A binder at this site had to cover an exposed hydrophobic patch, rich in methionine, while also satisfying the charged side chains and open loop backbone around it. The target was Redox-active disulfide protein 2 from Bacteroidales, and the binder was a nanobody. All structures here were computed, and every effect on binding is a prediction drawn from them, with nothing measured.

Target sequence: MEIKVLGPGCAKCKSTYNVIEKVLKENDIDAKLTKVDDIMEMMNYNIMTSPAVVIDEVVKLKGKVPTESEVKELLGI

Starting nanobody: EVQLVESGGGLVQTGDSLRLSCAASGSTSDIYIMAWFRQAPGKQRELVARVRRGRPPEYADFAKVRFTISRDTAKQTVYLQMSSLRPEDTAVYYCAVHTEDYLYWGQGTQVTVSS

Modelled complex:
């Protein structure tokens, strides 16, 4: 499982990364969590808004910082 | 919302220099990335250079020696100084600006380098 947090590296992007990282650690989930600030990669997903969350090449969330509960839902836990 | 105005393109000869400008206006206080991209006919758009808040400038390999990106924070303008231009630098050059929430593109400015 690969999870990408897309955005320019602002506070919202950092918060999104941190919430996901916390949920992964607390639930012992082995996933690759990556920050992506490459504009061309964002364009390949047709993403113009940030932060965004992509899981296994599927866009799951755009334009908001998820709560821990929302992250669990996206992960199926 | 951010508006981008690009200028400085044109027809030049091999070995010439050009300076491209991109002025950002509107809601510019939350700009995190200002960048230049280029797209030659039949090719994918590619990064030339970018500046990120709190980070040194970054360059594509082809640009490291000949091109310099800089910004004027007071004018919210990003520049691309291109030196020793070659025919392979012929492309439409695009300004890109990424705010906290949204990615904006300029309409592009044509640079044509004749041999």
């Amino acid at each position: 499982m690969e999870i990408k947090v897309l955005g320019p590296g602002c506070a919202k992007c950092k918060s999104t990364y941190n919430v996901i990282e916390k949920v992964l650690k607390e639930n012992d989930i082995d996933a690759k969590l990556t920050k992506v600030d490459d504009i061309m990669e964002m364009m390949n997903y047709n993403i113009m808004t940030s932060p965004a969350v992509v899981i296994d090449e599927v866009v799951k969330l755009k334009g908001k910082v998820p709560t821990e509960s929302e992250v669990k839902e996206l992960l199926g836990i | 919302e951010v508006q981008l105005v690009e200028s400085g393109g044109g027809l030049v000869q091999t070995g010439d220099s050009l300076r491209l400008s991109c002025a950002a206006s509107g809601s510019t206080s939350d700009i995190y990335i200002m960048a230049w991209f280029r797209q030659a006919p039949g090719k994918q758009r590619e990064l030339v250079a970018r500046v990120r808040r709190g980070r040194p400038p970054e360059y594509a390999d082809f640009a490291k020696v000949r091109f310099t990106i800089s910004r004027d924070t007071a004018k919210q303008t990003v520049y691309l100084q291109m030196s020793s231009l070659r025919p392979e630098d012929t492309a439409v050059y695009y300004c890109a600006v990424h705010t906290e929430d949204y990615l904006y593109w300029g309409q592009g400015t044509q640079v044509t380098v004749s041999s």

Numbering runs sequentially along each chain and follows no antibody scheme. At the start, the nanobody's CDR1 lay against target P8 and C10, and its CDR2 arginines, R50 and R52, paired with target D37. Framework residues F37, R45 and W105 covered the target's helical I39, M40 and M43. CDR3 set H98 against target P8 and M42, then ran along the target loop from M48 to S50.

R50->N/H98->R scored below the starting design. Binder R50 had made a salt bridge and a backbone hydrogen bond to target D37, and the shorter, neutral asparagine could not supply that charge. The second mutation put a charged group where H98 had met nonpolar surface. The variant had no reliable pose, and either mutation could have been responsible.

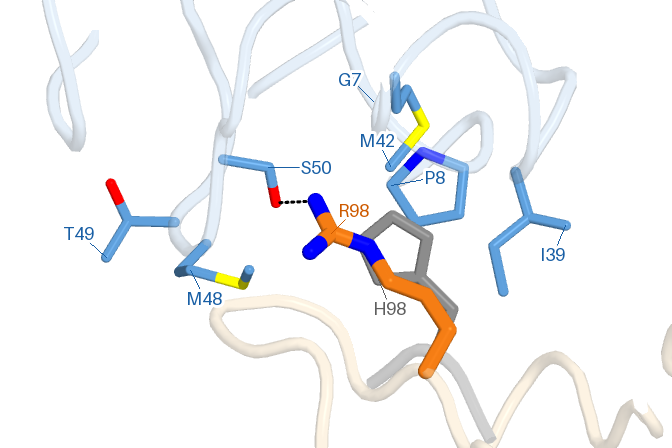
H98->R beside target P8, I39 and M42, with the old side chain gray, the new one orange and target residues blue. Here and below, any dashes link polar atoms that lie close in one sampled model; the text follows the consensus of the predictions, so the two can differ.

Y32->I came out ahead in the prediction and became the working design. The CDR1 tyrosine had touched target P8 and C10, whereas isoleucine touched only P8. A compact aliphatic group may have fitted the proline ring better, though the contacts alone did not explain the gain.

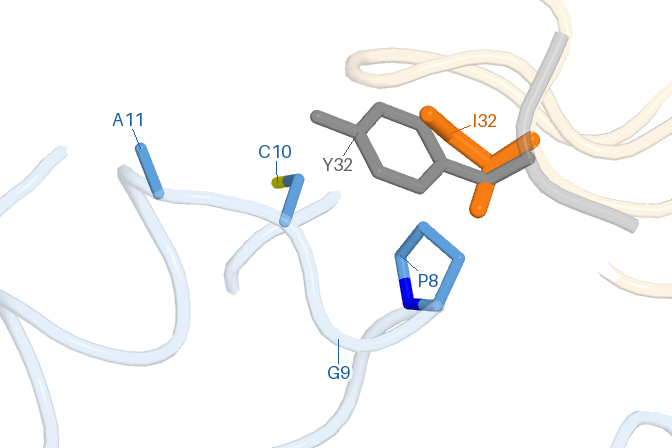
Y32->I beside the target stretch from P8 to A11.

H98->Y/L103->V ranked far lower than the working design. In CDR3, H98 had lain against target G7, P8 and M42, while L103 had covered target I39, M43 and M48 and shared a backbone hydrogen bond with M48. Valine may have been too short for that patch, but the model could not place the variant with confidence, and the two effects were not separated.

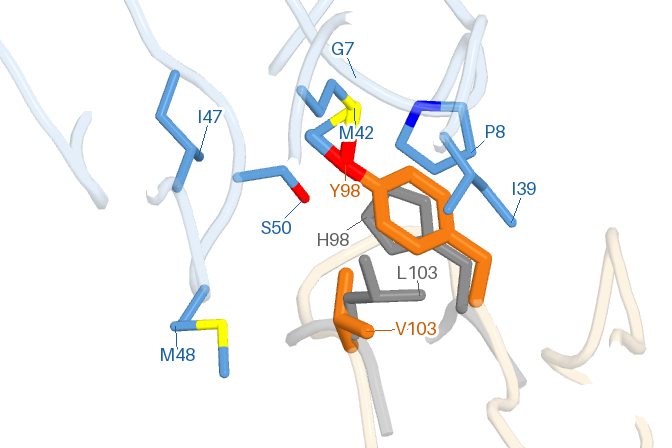
H98->Y/L103->V among target P8, I39, M42 and M48.

With I32->V/D101->E, the nanobody was much less likely to bind, by the model. Binder D101 in CDR3 had formed a salt bridge with target K12 and a backbone hydrogen bond with target S50. Glutamate kept the charge but held it one carbon farther out, while valine trimmed the side chain facing target P8. No dependable complex emerged to show which of these conservative mutations mattered.

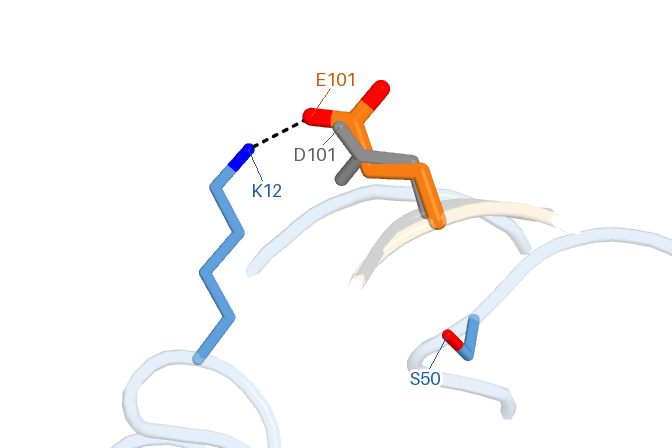
D101->E near target K12 and S50.

I32->F scored far below the working design. A rigid ring replaced the isoleucine resting on target P8, and the pose became uncertain. Ring size alone was a poor explanation, since the starting tyrosine had been accommodated at this position.

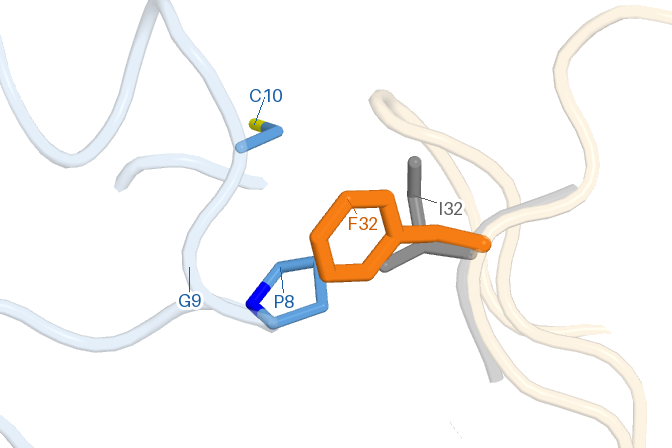
I32->F next to target P8, G9 and C10.

E100->V/D101->I was expected to hurt binding greatly. Binder E100 had contacted target C10 and hydrogen-bonded through its backbone to target S50, and D101 had paired with target K12. Two branched hydrophobic residues removed both negative charges near that lysine and may also have strained CDR3. Without a trustworthy pose, these remained inferences about the pair.

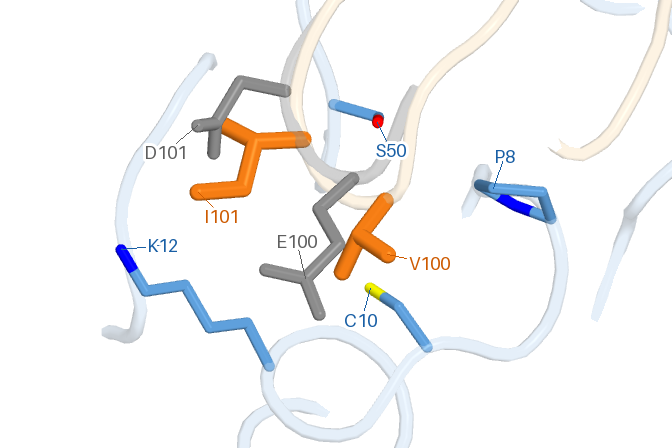
E100->V/D101->I with target P8, C10, K12 and S50.

H98->Q came out behind in the prediction. Glutamine kept the contact with target P8 but lost those that histidine had made with G7 and M42. Binder R52 gained a hydrogen bond to the target P8 backbone, which apparently did not make up for the thinner packing.

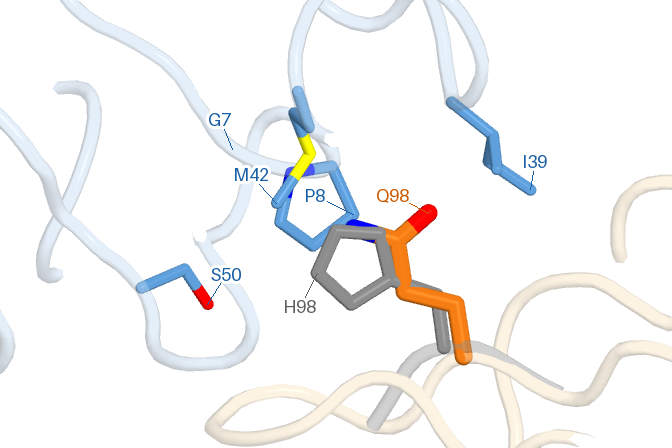
H98->Q facing target G7, P8 and M42.

Y102->L ranked far lower. The CDR3 tyrosine had lain across target M48 and T49, and with leucine the model settled on no clear arrangement. Hydrophobicity alone seemed insufficient here, perhaps because this part of the loop suited a longer side chain with a polar end.

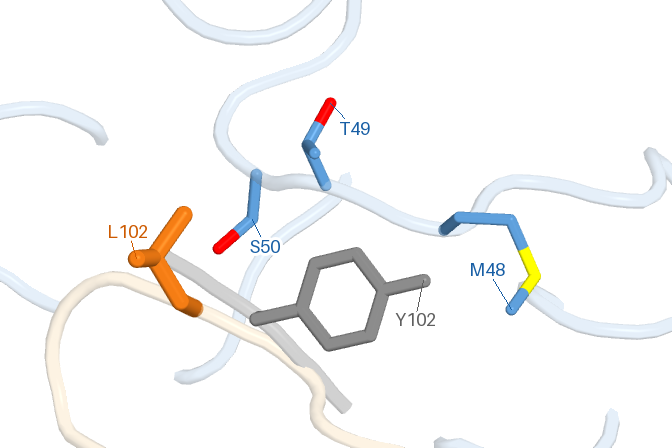
Y102->L along target M48, T49 and S50.

I32->Y/D101->S scored below the working design. It restored the tyrosine that had already ranked lower and removed the charge that paired with target K12. The variant could not be placed reliably, and because it differed from the starting nanobody only by S101, the missing salt bridge was a plausible cause of that uncertainty.

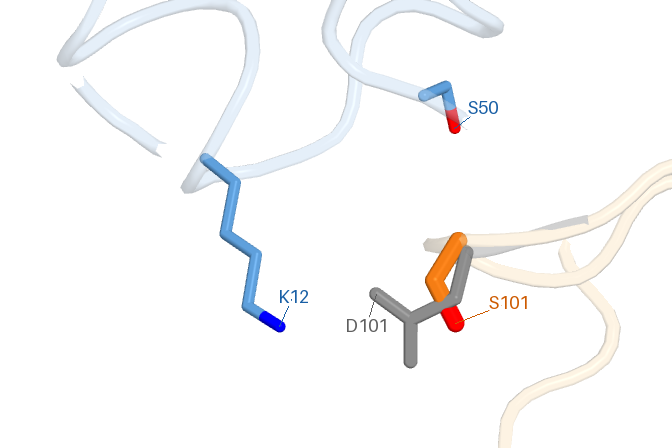
D101->S beside target K12 and S50.

H98->W ranked far higher and joined I32 in the working design. Tryptophan kept histidine's contacts with target G7, P8 and M42, reached target D37, D38, I39 and S50 as well, and hydrogen-bonded to S50. An indole offers a broad nonpolar face and a hydrogen-bond donor, which probably suited the space between the target's loops and helix. Binder L103 lost its contact with target M43, apparently an affordable cost.

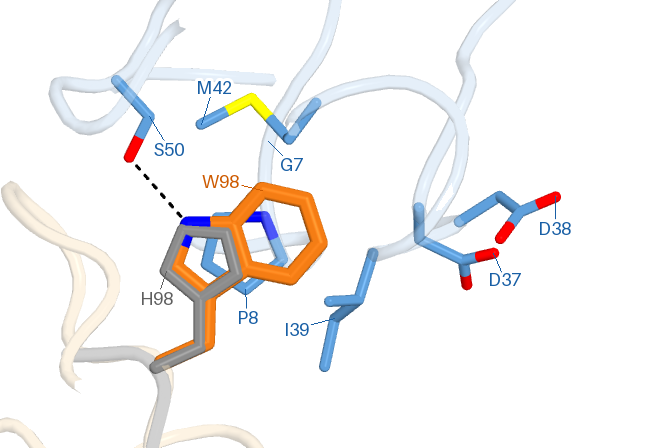
H98->W among target G7, P8, D37, D38, I39, M42 and S50.

E100->P was less likely to bind, by the model, than the new working design. Proline retained the contact with target C10 and the backbone hydrogen bond to S50, but no longer reached K12. Elsewhere, binder W98 stopped packing against target S50, while binder R52 gained packing against target D37. Losing an acid near the lysine, or disturbing the tryptophan, could have accounted for the drop.

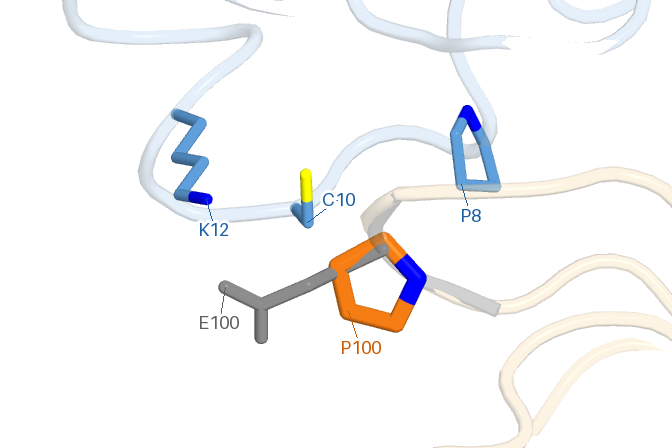
E100->P near target P8, C10 and K12.

Y102->R/L103->I was expected to help, and both mutations were carried forward. Arginine lay on target M48 and T49 as tyrosine had, presumably using the nonpolar length of its side chain. Isoleucine kept leucine's contacts with target I39 and M42 and the backbone bond to M48, and added packing against M48. Binder E100 lost its backbone bond to target S50. Fuller coverage of the hydrophobic patch was a possible reason for the gain, but neither mutation was tested alone.

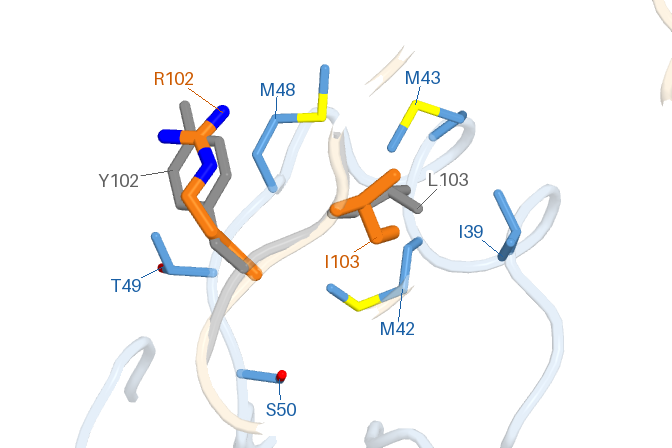
Y102->R/L103->I with target I39, M42, M48 and T49.

W98->I fell far behind in the prediction and gave no credible pose. Isoleucine was hydrophobic but had neither the indole's span nor its hydrogen-bond donor, so it probably could not connect target P8, the helix and S50 as tryptophan had.

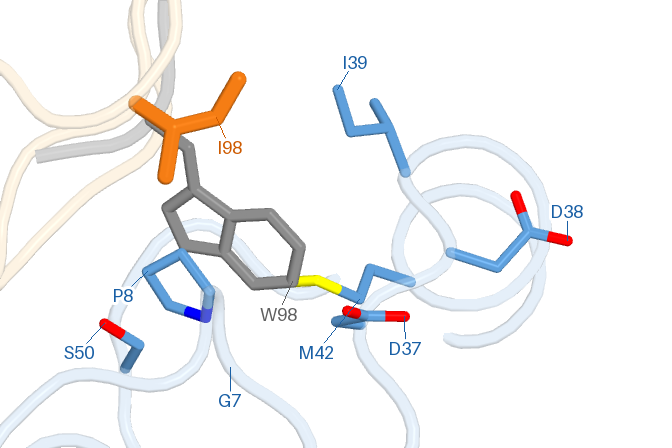
W98->I among target P8, D37, I39, M42 and S50.

I32->L ranked lower than the working design. Isoleucine by then touched both target P8 and C10, and leucine did the same, while binder R52 gained a hydrogen bond to the P8 backbone. The contacts did not explain the preference between these isomers.

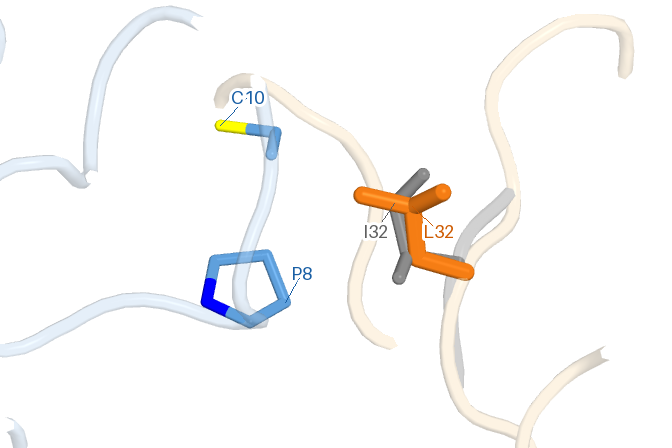
I32->L beside target P8 and C10.

A96->S/R102->I scored far below the working design. Binder A96, at the base of CDR3, had only grazed target I39, whereas R102 had covered target M48 and T49. The pose was unresolved. The result echoed the earlier leucine at position 102, although a polar serine near target I39 could also have contributed.

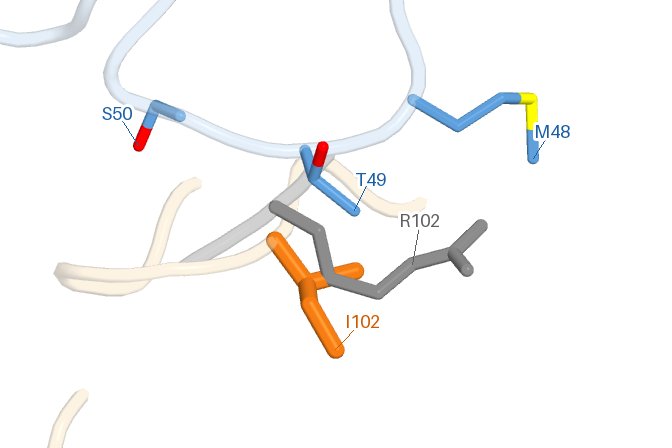
R102->I along target M48, T49 and S50.

W98->Q was expected to hurt severely, and the model found no convincing placement. Glutamine could donate a hydrogen bond but lacked the flat surface that tryptophan had spread between target P8 and the helix. Together with the isoleucine result, this suggested that neither polarity nor hydrophobicity sufficed in a smaller side chain.

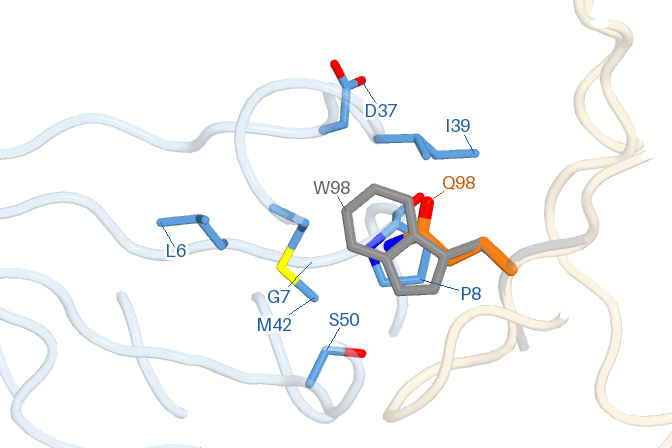
W98->Q laid onto the earlier design's pose, with target G7, P8, D37, I39, M42 and S50.

I103->Y came out far behind in the prediction. Tyrosine kept the packing against target I39, M42 and M48, added M43 and I47, and hydrogen-bonded to the I47 backbone. Binder E100 also regained its bond to target S50. However, the backbone pairing with target M48 disappeared, as did the packing of binder W98 against S50. The larger ring may have pushed CDR3 out of register, at a cost that extra contacts did not repay.

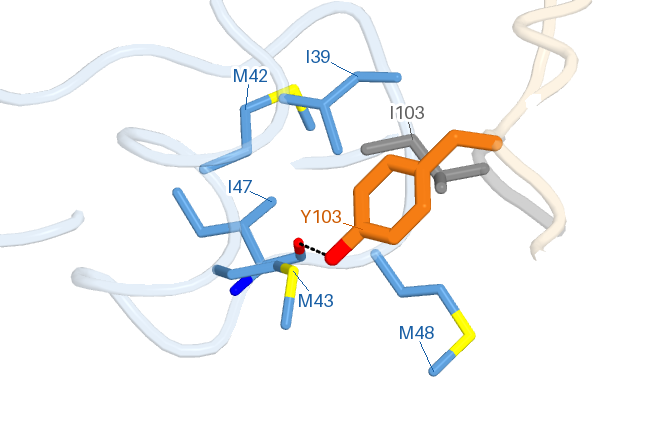
I103->Y among target I39, M42, M43, I47 and M48.

The best design overall carried Y32->I/H98->W/Y102->R/L103->I. It ranked far higher than the starting nanobody, and its interface was predicted with confidence.

Final sequence: EVQLVESGGGLVQTGDSLRLSCAASGSTSDIIIMAWFRQAPGKQRELVARVRRGRPPEYADFAKVRFTISRDTAKQTVYLQMSSLRPEDTAVYYCAVWTEDRIYWGQGTQVTVSS

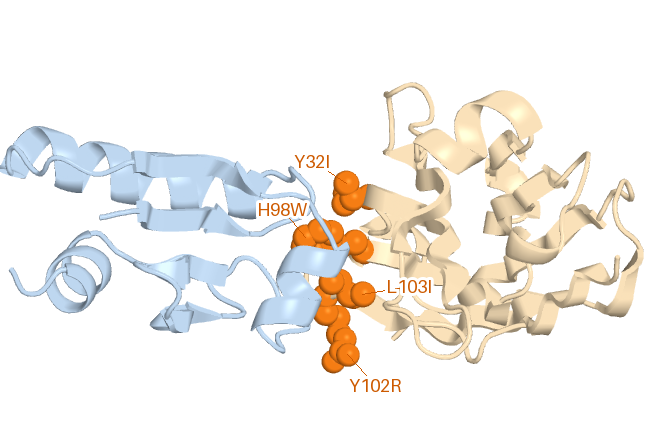
The final complex, with the target pale blue, the binder pale orange and the side chains that differ from the start as orange spheres.

For this target, the predictions favored above all a tryptophan at binder position 98, spanning target P8 and the helix and hydrogen-bonding to S50. At binder 103 they favored a medium aliphatic residue that covered the hydrophobic patch while keeping its backbone paired with target M48. Binder 102 suited a long side chain with a polar end, tyrosine or arginine, and isoleucine was the preferred residue at binder 32, against target P8.

Around this core, the favored designs kept the acidic E100 and D101 near target K12, and R50 and R52 at target D37, although the evidence for D101 and R50 came from paired mutations and R52 was never varied. Framework F37, R45 and W105 covered the helix and were also untested. The predictions argued against smaller residues at 98, phenylalanine at 32, proline at 100, branched aliphatic residues at 102, and a tyrosine at 103 that gained contacts at the expense of backbone pairing.